We start with a nanobody that rests all three of its CDR loops on a domain of the collagen XXI alpha-1 chain, UniProt Q96P44.

The target: GFDILLGLDVNKKVKKRIQLSPKKIKGYEVTSKVDLSELTSNVFPEGLPPSYVFVSTQRFKVKKIWDLWRILTIDGRPQIAVTLNGVDKILLFTTTSVINGSQVVTFANPQVKTLFDEGWHQIRLLVTEQDVTLYIDDQQIENKPLHPVLGILINGQTQIGKYSGKEETVQFDVQKLRIYCDP

The starting binder: EVQLVESGGGVVQPGGSLRLSCAASGFTFSDYALYWYRQAAGIERELIASIYSGGSTNYVDSVKGRFTISRDNSENTMYLQMNSLRAEDTGLYYCARTEYDYVWGSYEYFDYWGQGTLVTVSS

Computed backbone of the complex, before any changes:
Amino acid sequence: GFDILLGLDVNKKVKKRIQLSPKKIKGYEVTSKVDLSELTSNVFPEGLPPSYVFVSTQRFKVKKIWDLWRILTIDGRPQIAVTLNGVDKILLFTTTSVINGSQVVTFANPQVKTLFDEGWHQIRLLVTEQDVTLYIDDQQIENKPLHPVLGILINGQTQIGKYSGKEETVQFDVQKLRIYCDP
Amino acid sequence: EVQLVESGGGVVQPGGSLRLSCAASGFTFSDYALYWYRQAAGIERELIASIYSGGSTNYVDSVKGRFTISRDNSENTMYLQMNSLRAEDTGLYYCARTEYDYVWGSYEYFDYWGQGTLVTVSS
Repeated sequence: GFDILLGLDVNKKVKKRIQLSPKKIKGYEVTSKVDLSELTSNVFPEGLPPSYVFVSTQRFKVKKIWDLWRILTIDGRPQIAVTLNGVDKILLFTTTSVINGSQVVTFANPQVKTLFDEGWHQIRLLVTEQDVTLYIDDQQIENKPLHPVLGILINGQTQIGKYSGKEETVQFDVQKLRIYCDP
Repeated sequence: EVQLVESGGGVVQPGGSLRLSCAASGFTFSDYALYWYRQAAGIERELIASIYSGGSTNYVDSVKGRFTISRDNSENTMYLQMNSLRAEDTGLYYCARTEYDYVWGSYEYFDYWGQGTLVTVSS
């Protein structure tokens, strides 16, 4: 698997830590002055397989639209993104597509609104060649089909915690951000 | 109003150097990635380099090792240092701000361009 927090040097870039329990120091308080970006070739030198699992644990107060995780092309377009839309309280998953280069899957099930309650939540996206399944806090929420995907280009940037379309860092707290490649 | 103004183009011999500037106004400069594109006669604009707000950079293979993109957020200016220039580098050089936004349930892409500055590499 890939630890995206490690790959973006979050432990060096983020000074504030969050203690979750008496025995666990878990998480980082990300401020707007931190830049969590890295060359995709340094984080995912072999790209990503067509099937993988994305797992994140975060809390946030942001009411705008922001990308929890994104992999951009060299010209700044999302190839992969997990987007939290605080306006409509929905989750968007962007990936590559043989049709038009990219595709966006919208998760608008009412249970998705729980992510926006300012509490800690785990997001898990199980991505296969045929579909993507969203889990929140270990509950399966929704499965949606995917068009066939392409591989990613690794000549751009991988980023976490950015407002959509911008380089401004979102204030949020994060414990975990990982990719598992074993089906 | 978003404005991008390129300068620094000119005529140079092969192997020479030029430094291009892009002065930006009408937006919070540090919130955006910025890009240099070039266009030779009769072909489409091509991306050559990108720079993110934190200073991370990307280059296409044809300019790696010869061109350096940089930015000064305090002066709202992006630069392109071009060394070891070749005849194929001749063209009109544009700075750009590209962005995307969530609109109508999907992403829309927006490009803002300068007017360009001409670079001619000739013996």

Every structure and outcome here is computed, and none is measured. Numbering runs sequentially along each chain, not by an antibody scheme.

CDR1 lies against target Lys166 and Glu167, while CDR2 reaches target Asp35, Ile74 and Gln157. In CDR3, Tyr100 hydrogen-bonds to target Asp67 and Arg70, Tyr102 and Tyr107 lie across the target's strands, and other residues meet the target loop from Asp75 to Pro78.

Our first mutant has isoleucine in place of Thr98, which hydrogen-bonds to the backbone of target Asp75. It is predicted to bind worse. Isoleucine only grazes target Asp75 and Arg77, suggesting that this charged spot suits a polar partner.

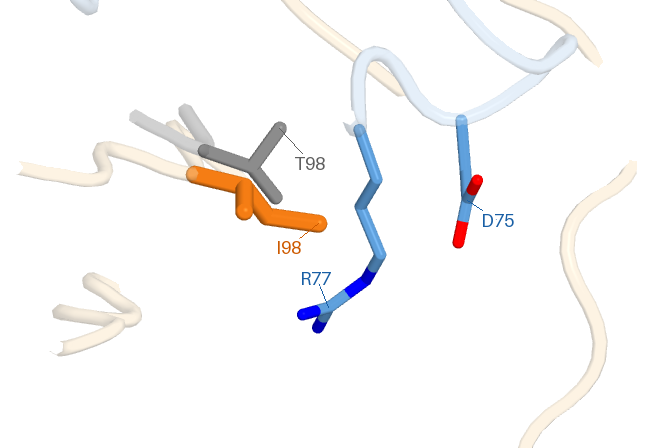
Isoleucine in place of Thr98 beside target Asp75 and Arg77, with the old side chain gray, the new one orange and target residues blue. Here and below, any dashes link polar atoms that lie close in one sampled model; the text counts only contacts that most of the models share.

Next come valine in place of Thr98, glycine in place of Trp104 and serine in place of Gly105. Thr98 has that same bond, Trp104 has no stable contact, and Gly105 brushes target Thr106. The modelled interface deteriorates slightly, so the start remains the current lead. Gly104 stays free, Ser105 skims target Val104 and Thr106, and Val98 cannot make the threonine's bond, which may contribute.

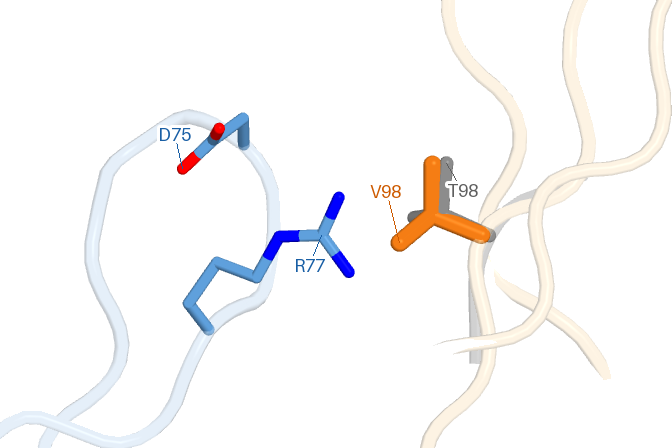
Valine in place of Thr98, near target Asp75 and Arg77.

Now take serine in place of the unengaged Trp104, with tryptophan in place of Tyr109, which rests on target Arg77 and Pro78. The calculation disfavors this pair. Ser104 finds no partner and Trp109 covers the same residues, but binder Asp111 loses its salt bridge to target Arg77, and CDR1 loses some packing. The larger ring may shift the fit.

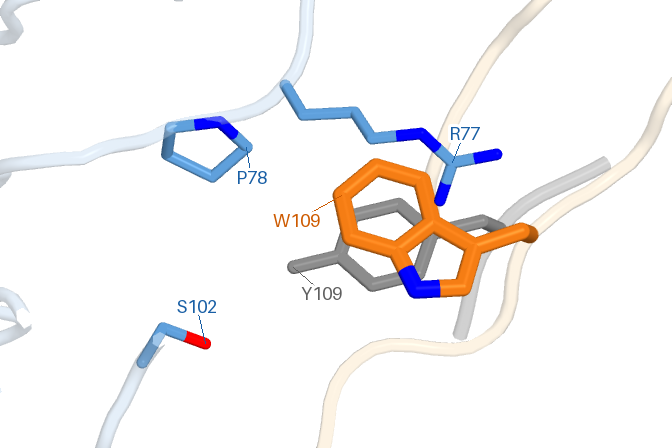
Tryptophan in place of Tyr109, with target Arg77, Pro78 and Ser102.

Another mutant combines threonine in place of Asp101, glycine in place of Trp104 and serine in place of Gly105. Of the old residues, only Gly105 reaches the target, lightly, at Thr106. This design is predicted to bind far better and becomes the current lead. Thr101 makes no lasting contact, and the other two only skim the target, but binder Tyr102 gains a hydrogen bond to target Thr83 and packing against Thr83 and Ser164. Perhaps CDR3 settles differently, though no single edit can take the credit.

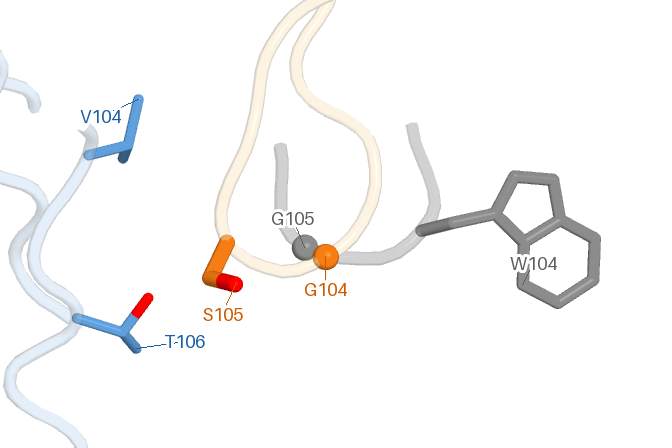
Serine in place of Gly105 and glycine in place of Trp104, by target Val104 and Thr106.

On that background we have serine in place of Asp31 and serine in place of Ala33. Asp31 shares a backbone hydrogen bond with target Glu167 and lies against the like-charged Glu168; Ala33 leans on that same Glu167. The modelled interface deteriorates sharply. Ser31 keeps the backbone bond and Ser33 adds a bond to target Glu167, yet binder Tyr32 loses its packing on target Lys166, and Tyr109 its bond to target Asp75. The local contacts do not explain so large a drop.

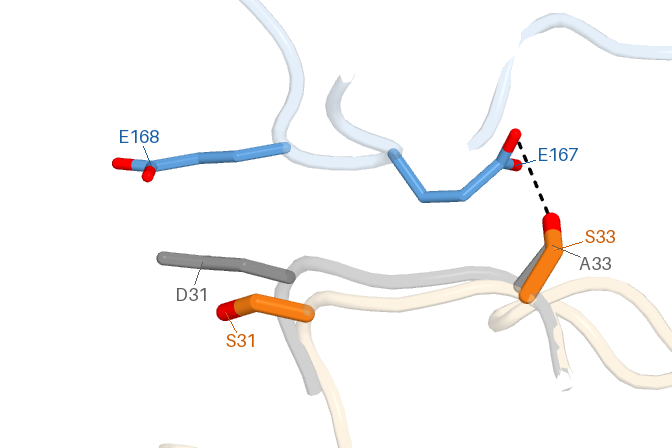
Serines in place of Asp31 and Ala33, with target Glu167 and Glu168.

Serine in place of Asp31 returns, alongside tyrosine in place of Asn58 and isoleucine in place of Val103. Asn58 touches target Ile74 and hydrogen-bonds to target Asn155 and Gln157, while Val103 has no regular partner. Predicted binding is about the same, and the current lead stays. Ser31 keeps its backbone bond, Ile103 remains free, and Tyr58 lies against target Ile74 and Asn155, possibly an even trade of hydrogen bonds for packing.

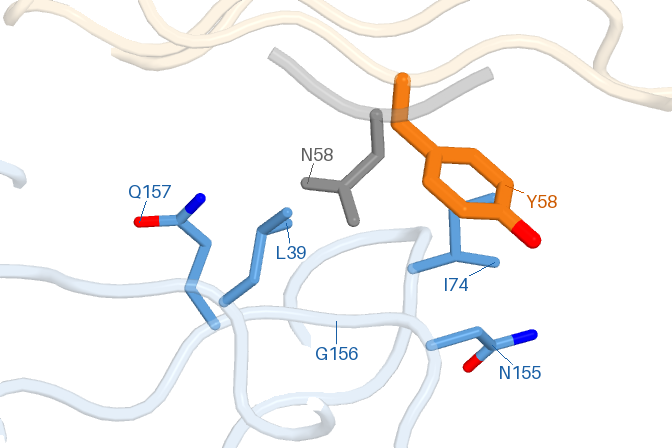
Tyrosine in place of Asn58, among target Leu39, Ile74, Asn155, Gly156 and Gln157.

Consider histidine in place of Ser56, which brushes target Gln157, with glycine in place of Ser105, which brushes target Val104 and Thr106. This mutant is expected to be a weaker binder. His56 bonds to the backbone of target Ser37 and presses against Glu38 and Gln157, but binder Asn58 loses its hydrogen bonds. The histidine may be crowding that asparagine.

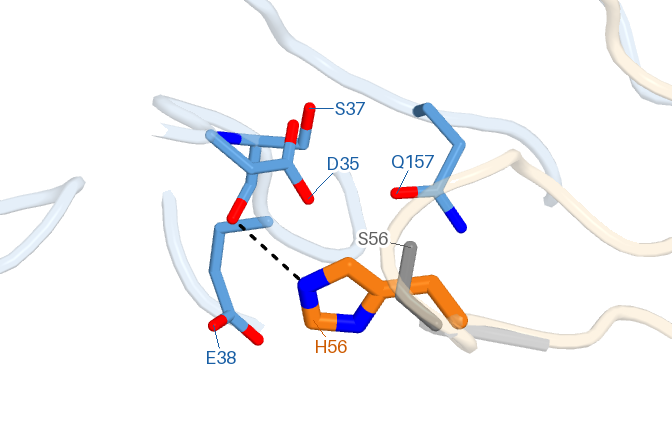
Histidine in place of Ser56, with target Asp35, Ser37, Glu38 and Gln157.

What about lysine in place of Ser53, which touches target Glu167 and bonds to its backbone? The calculation is essentially indifferent, and the edit is not kept. Lys53 still packs there and bonds through its own backbone, but no salt bridge appears, which may be why the charge adds nothing.

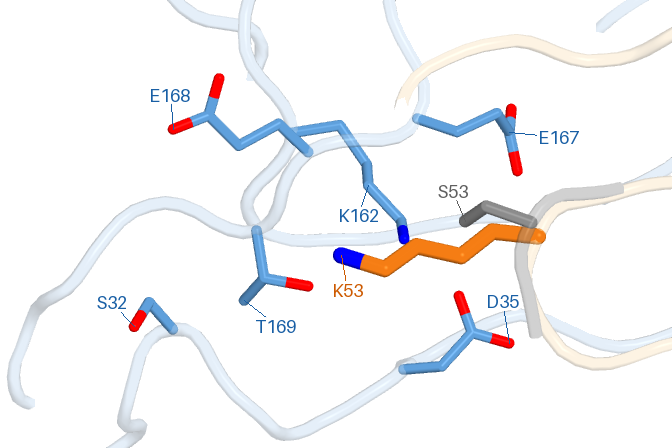
Lysine in place of Ser53, with target residues including Asp35, Lys162, Glu167 and Glu168.

Then we have serine in place of Gly54, whose backbone bonds to target Asp35, again with glycine in place of the lightly touching Ser105. The pair is strongly disfavored by the calculation. Ser54 keeps the bond and adds packing, but binder Asn58 loses its bond to target Gln157, and binder Tyr102 comes away from target Thr83. Both loops seem disturbed, and either edit could be responsible.

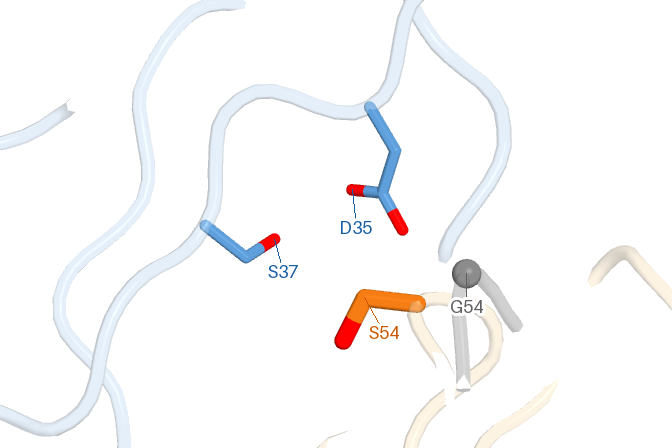
Serine in place of Gly54, beside target Asp35 and Ser37.

The next mutant joins serine in place of Gly54, histidine in place of Ser56, tyrosine in place of Asn58, lysine in place of Thr98 and glycine in place of Ser105. The old CDR2 residues meet target Asp35, Ile74, Asn155 and Gln157. Thr98 by now only grazes target Asp75 and Gly165, and Ser105 skims target Val104 and Thr106. The modelled interface improves, and all five edits enter the current lead.

Lys98 forms a salt bridge with target Asp75, despite the positive Arg77 nearby. Ser54 bonds to target Gln157, His56 lies against target Glu38 and Leu39, and Tyr58 covers target Ile74 and Asn155. These CDR2 edits brought no predicted gain in their earlier mutants. They may work best together, with no Asn58 bonds left to disrupt, or the salt bridge may carry them.

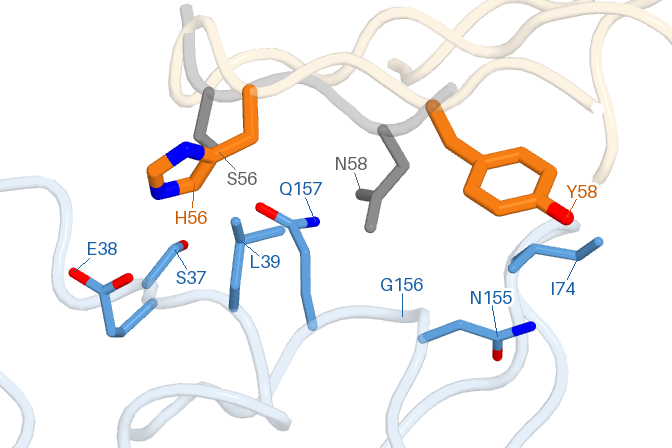
Tyrosine in place of Asn58 and histidine in place of Ser56, with target residues including Glu38, Leu39, Ile74, Asn155 and Gln157.

From here, take serine in place of Asp31, threonine in place of Tyr109 and leucine in place of Tyr112. Asp31 still sits by target Glu168, Tyr109 rests on target Arg77, and Tyr112 has no steady partner. The mutant is predicted to bind slightly better and becomes the current lead. Ser31 retains the backbone bond, Thr109 still meets the arginine, and Leu112 stays free. Relief of charge repulsion may help, although earlier mutants carrying Ser31 showed no gain.

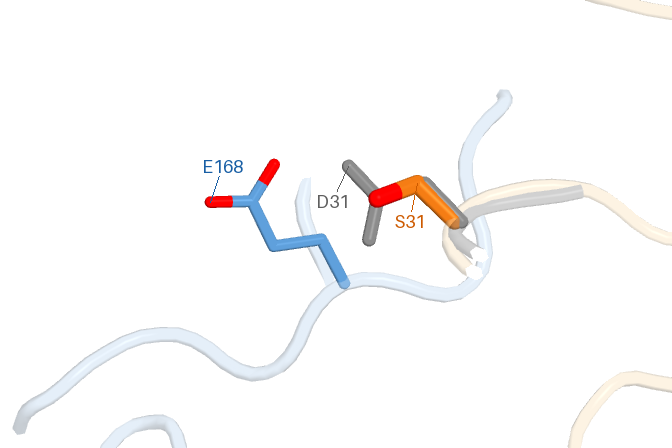
Serine in place of Asp31, next to target Glu168.

Now we pair serine in place of Ala33, which leans on target Glu167, with lysine in place of Thr101, which grazes target Ile65. The calculation probably disfavors this one, and it is set aside. Lys101 finds no partner. Ser33 bonds to target Gln157 and Glu167, but binder Ser31 loses its backbone bond to that glutamate, suggesting that CDR1 rearranges at a cost.

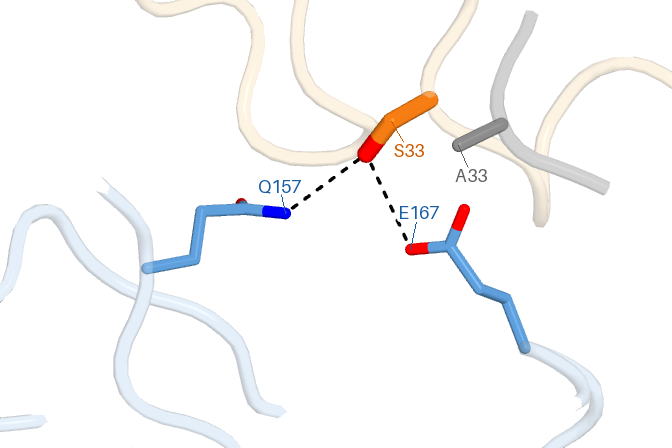
Serine in place of Ala33, with target Gln157 and Glu167.

Serine in place of Ala33 appears again, with alanine in place of Ser50 and threonine in place of Ser106. Ser50 bonds to the backbone of target Ile74, and Ser106 brushes target Val104. Predicted binding hardly moves, so the current lead stands. Ser33 makes the same exchange of bonds, Ala50 loses contact, and Thr106 skims target Ser102 and Val104. Gains and losses seem to cancel.

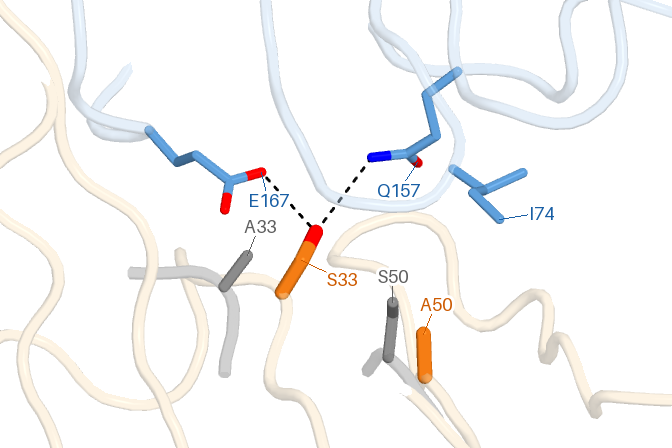
Serine in place of Ala33 and alanine in place of Ser50, with target Ile74, Gln157 and Glu167.

A related mutant has serine in place of Ala33, alanine in place of Ser50 and lysine in place of Thr101, where the old residues meet target Glu167, Ile74 and Ile65 respectively. It comes out about level in the calculation and is not carried forward. Ser33 bonds as before, while Ala50 and Lys101 hold no contact. Ala50 may offset the probable cost of the other two edits, but the contacts do not show how.

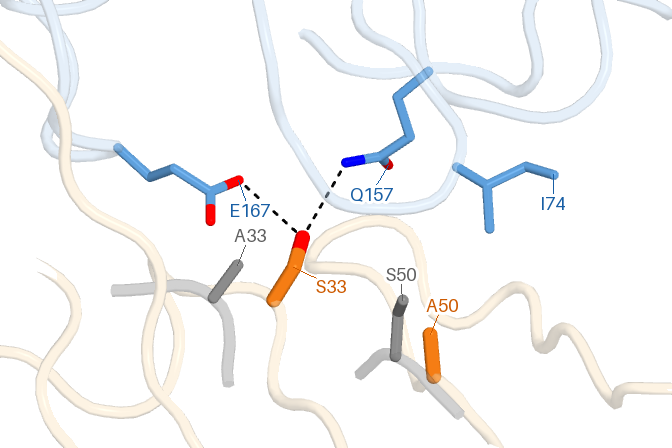
Target Ile74, Gln157 and Glu167 around serine in place of Ala33 and alanine in place of Ser50.

Turn to glutamine in place of His56, which rests against target Leu39. A weaker binder is expected. Gln56 bonds to target Gln157 instead, while binder Ser54 loses its own bond there and binder Tyr58 leaves target Asn155. Glutamine apparently gives up packing to compete with its neighbor.

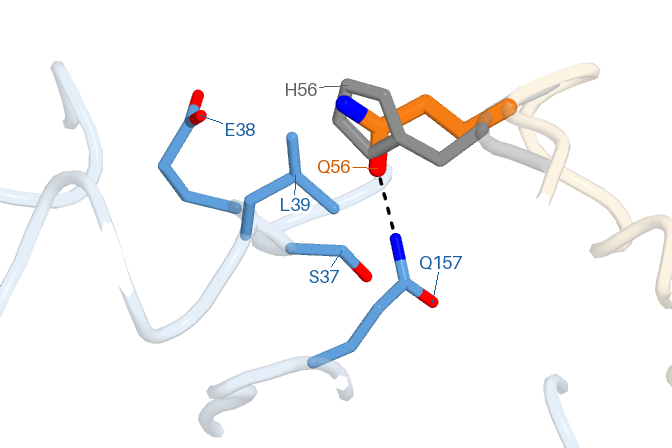
Glutamine in place of His56, with target Ser37, Glu38, Leu39 and Gln157.

The best design overall therefore carries Ser31, Ser54, His56, Tyr58, Lys98, Thr101, Gly104, Thr109 and Leu112, with position 105 back to glycine. It is predicted to bind far better than the start, and its interface is modelled with confidence.

Its sequence: EVQLVESGGGVVQPGGSLRLSCAASGFTFSSYALYWYRQAAGIERELIASIYSSGHTYYVDSVKGRFTISRDNSENTMYLQMNSLRAEDTGLYYCARKEYTYVGGSYETFDLWGQGTLVTVSS

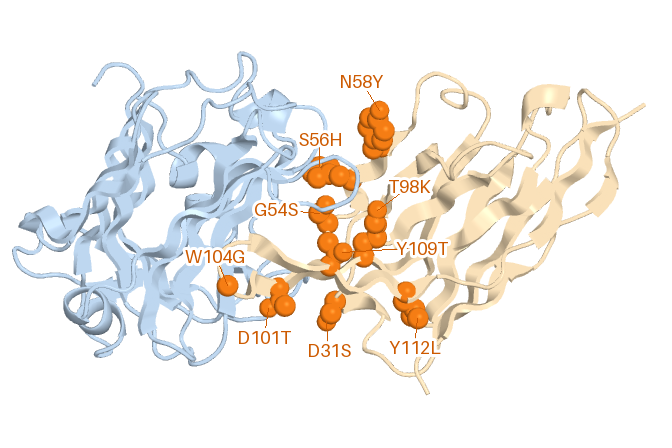
The whole final complex, with the target pale blue, the binder pale orange and side chains that differ from the start as orange spheres.

So what does this target want? The predictions favor designs built around CDR3 aromatics, although these particular ones were never varied: Tyr100 bonding to target Asp67 and Arg70, Tyr102 spread over target Ile65, Thr83, Leu92 and Val104, and Tyr107 on target Pro78. At the target's charged loop they favor complementary partners, Lys98 for Asp75 and Asp111 for Arg77. In CDR2 they favor, as a set, a small polar Ser54 for target Gln157, a histidine ring at 56 for target Leu39, and an aromatic Tyr58 for target Ile74 and Asn155. Beside target Glu167, small uncharged residues serve, with Ser31 holding a backbone bond and Ala33 packing. Thr101 and Gly104 arrive with a large predicted gain despite little contact, so loop shape probably matters too.

The predictions argue against a branched hydrophobic residue at binder position 98, glutamine at 56, and changing 54 or 56 in the partial combinations tried. Serine at 33 never comes with an improvement. On this surface, a new hydrogen bond often displaces an existing one, so judge each edit by what its neighbors keep.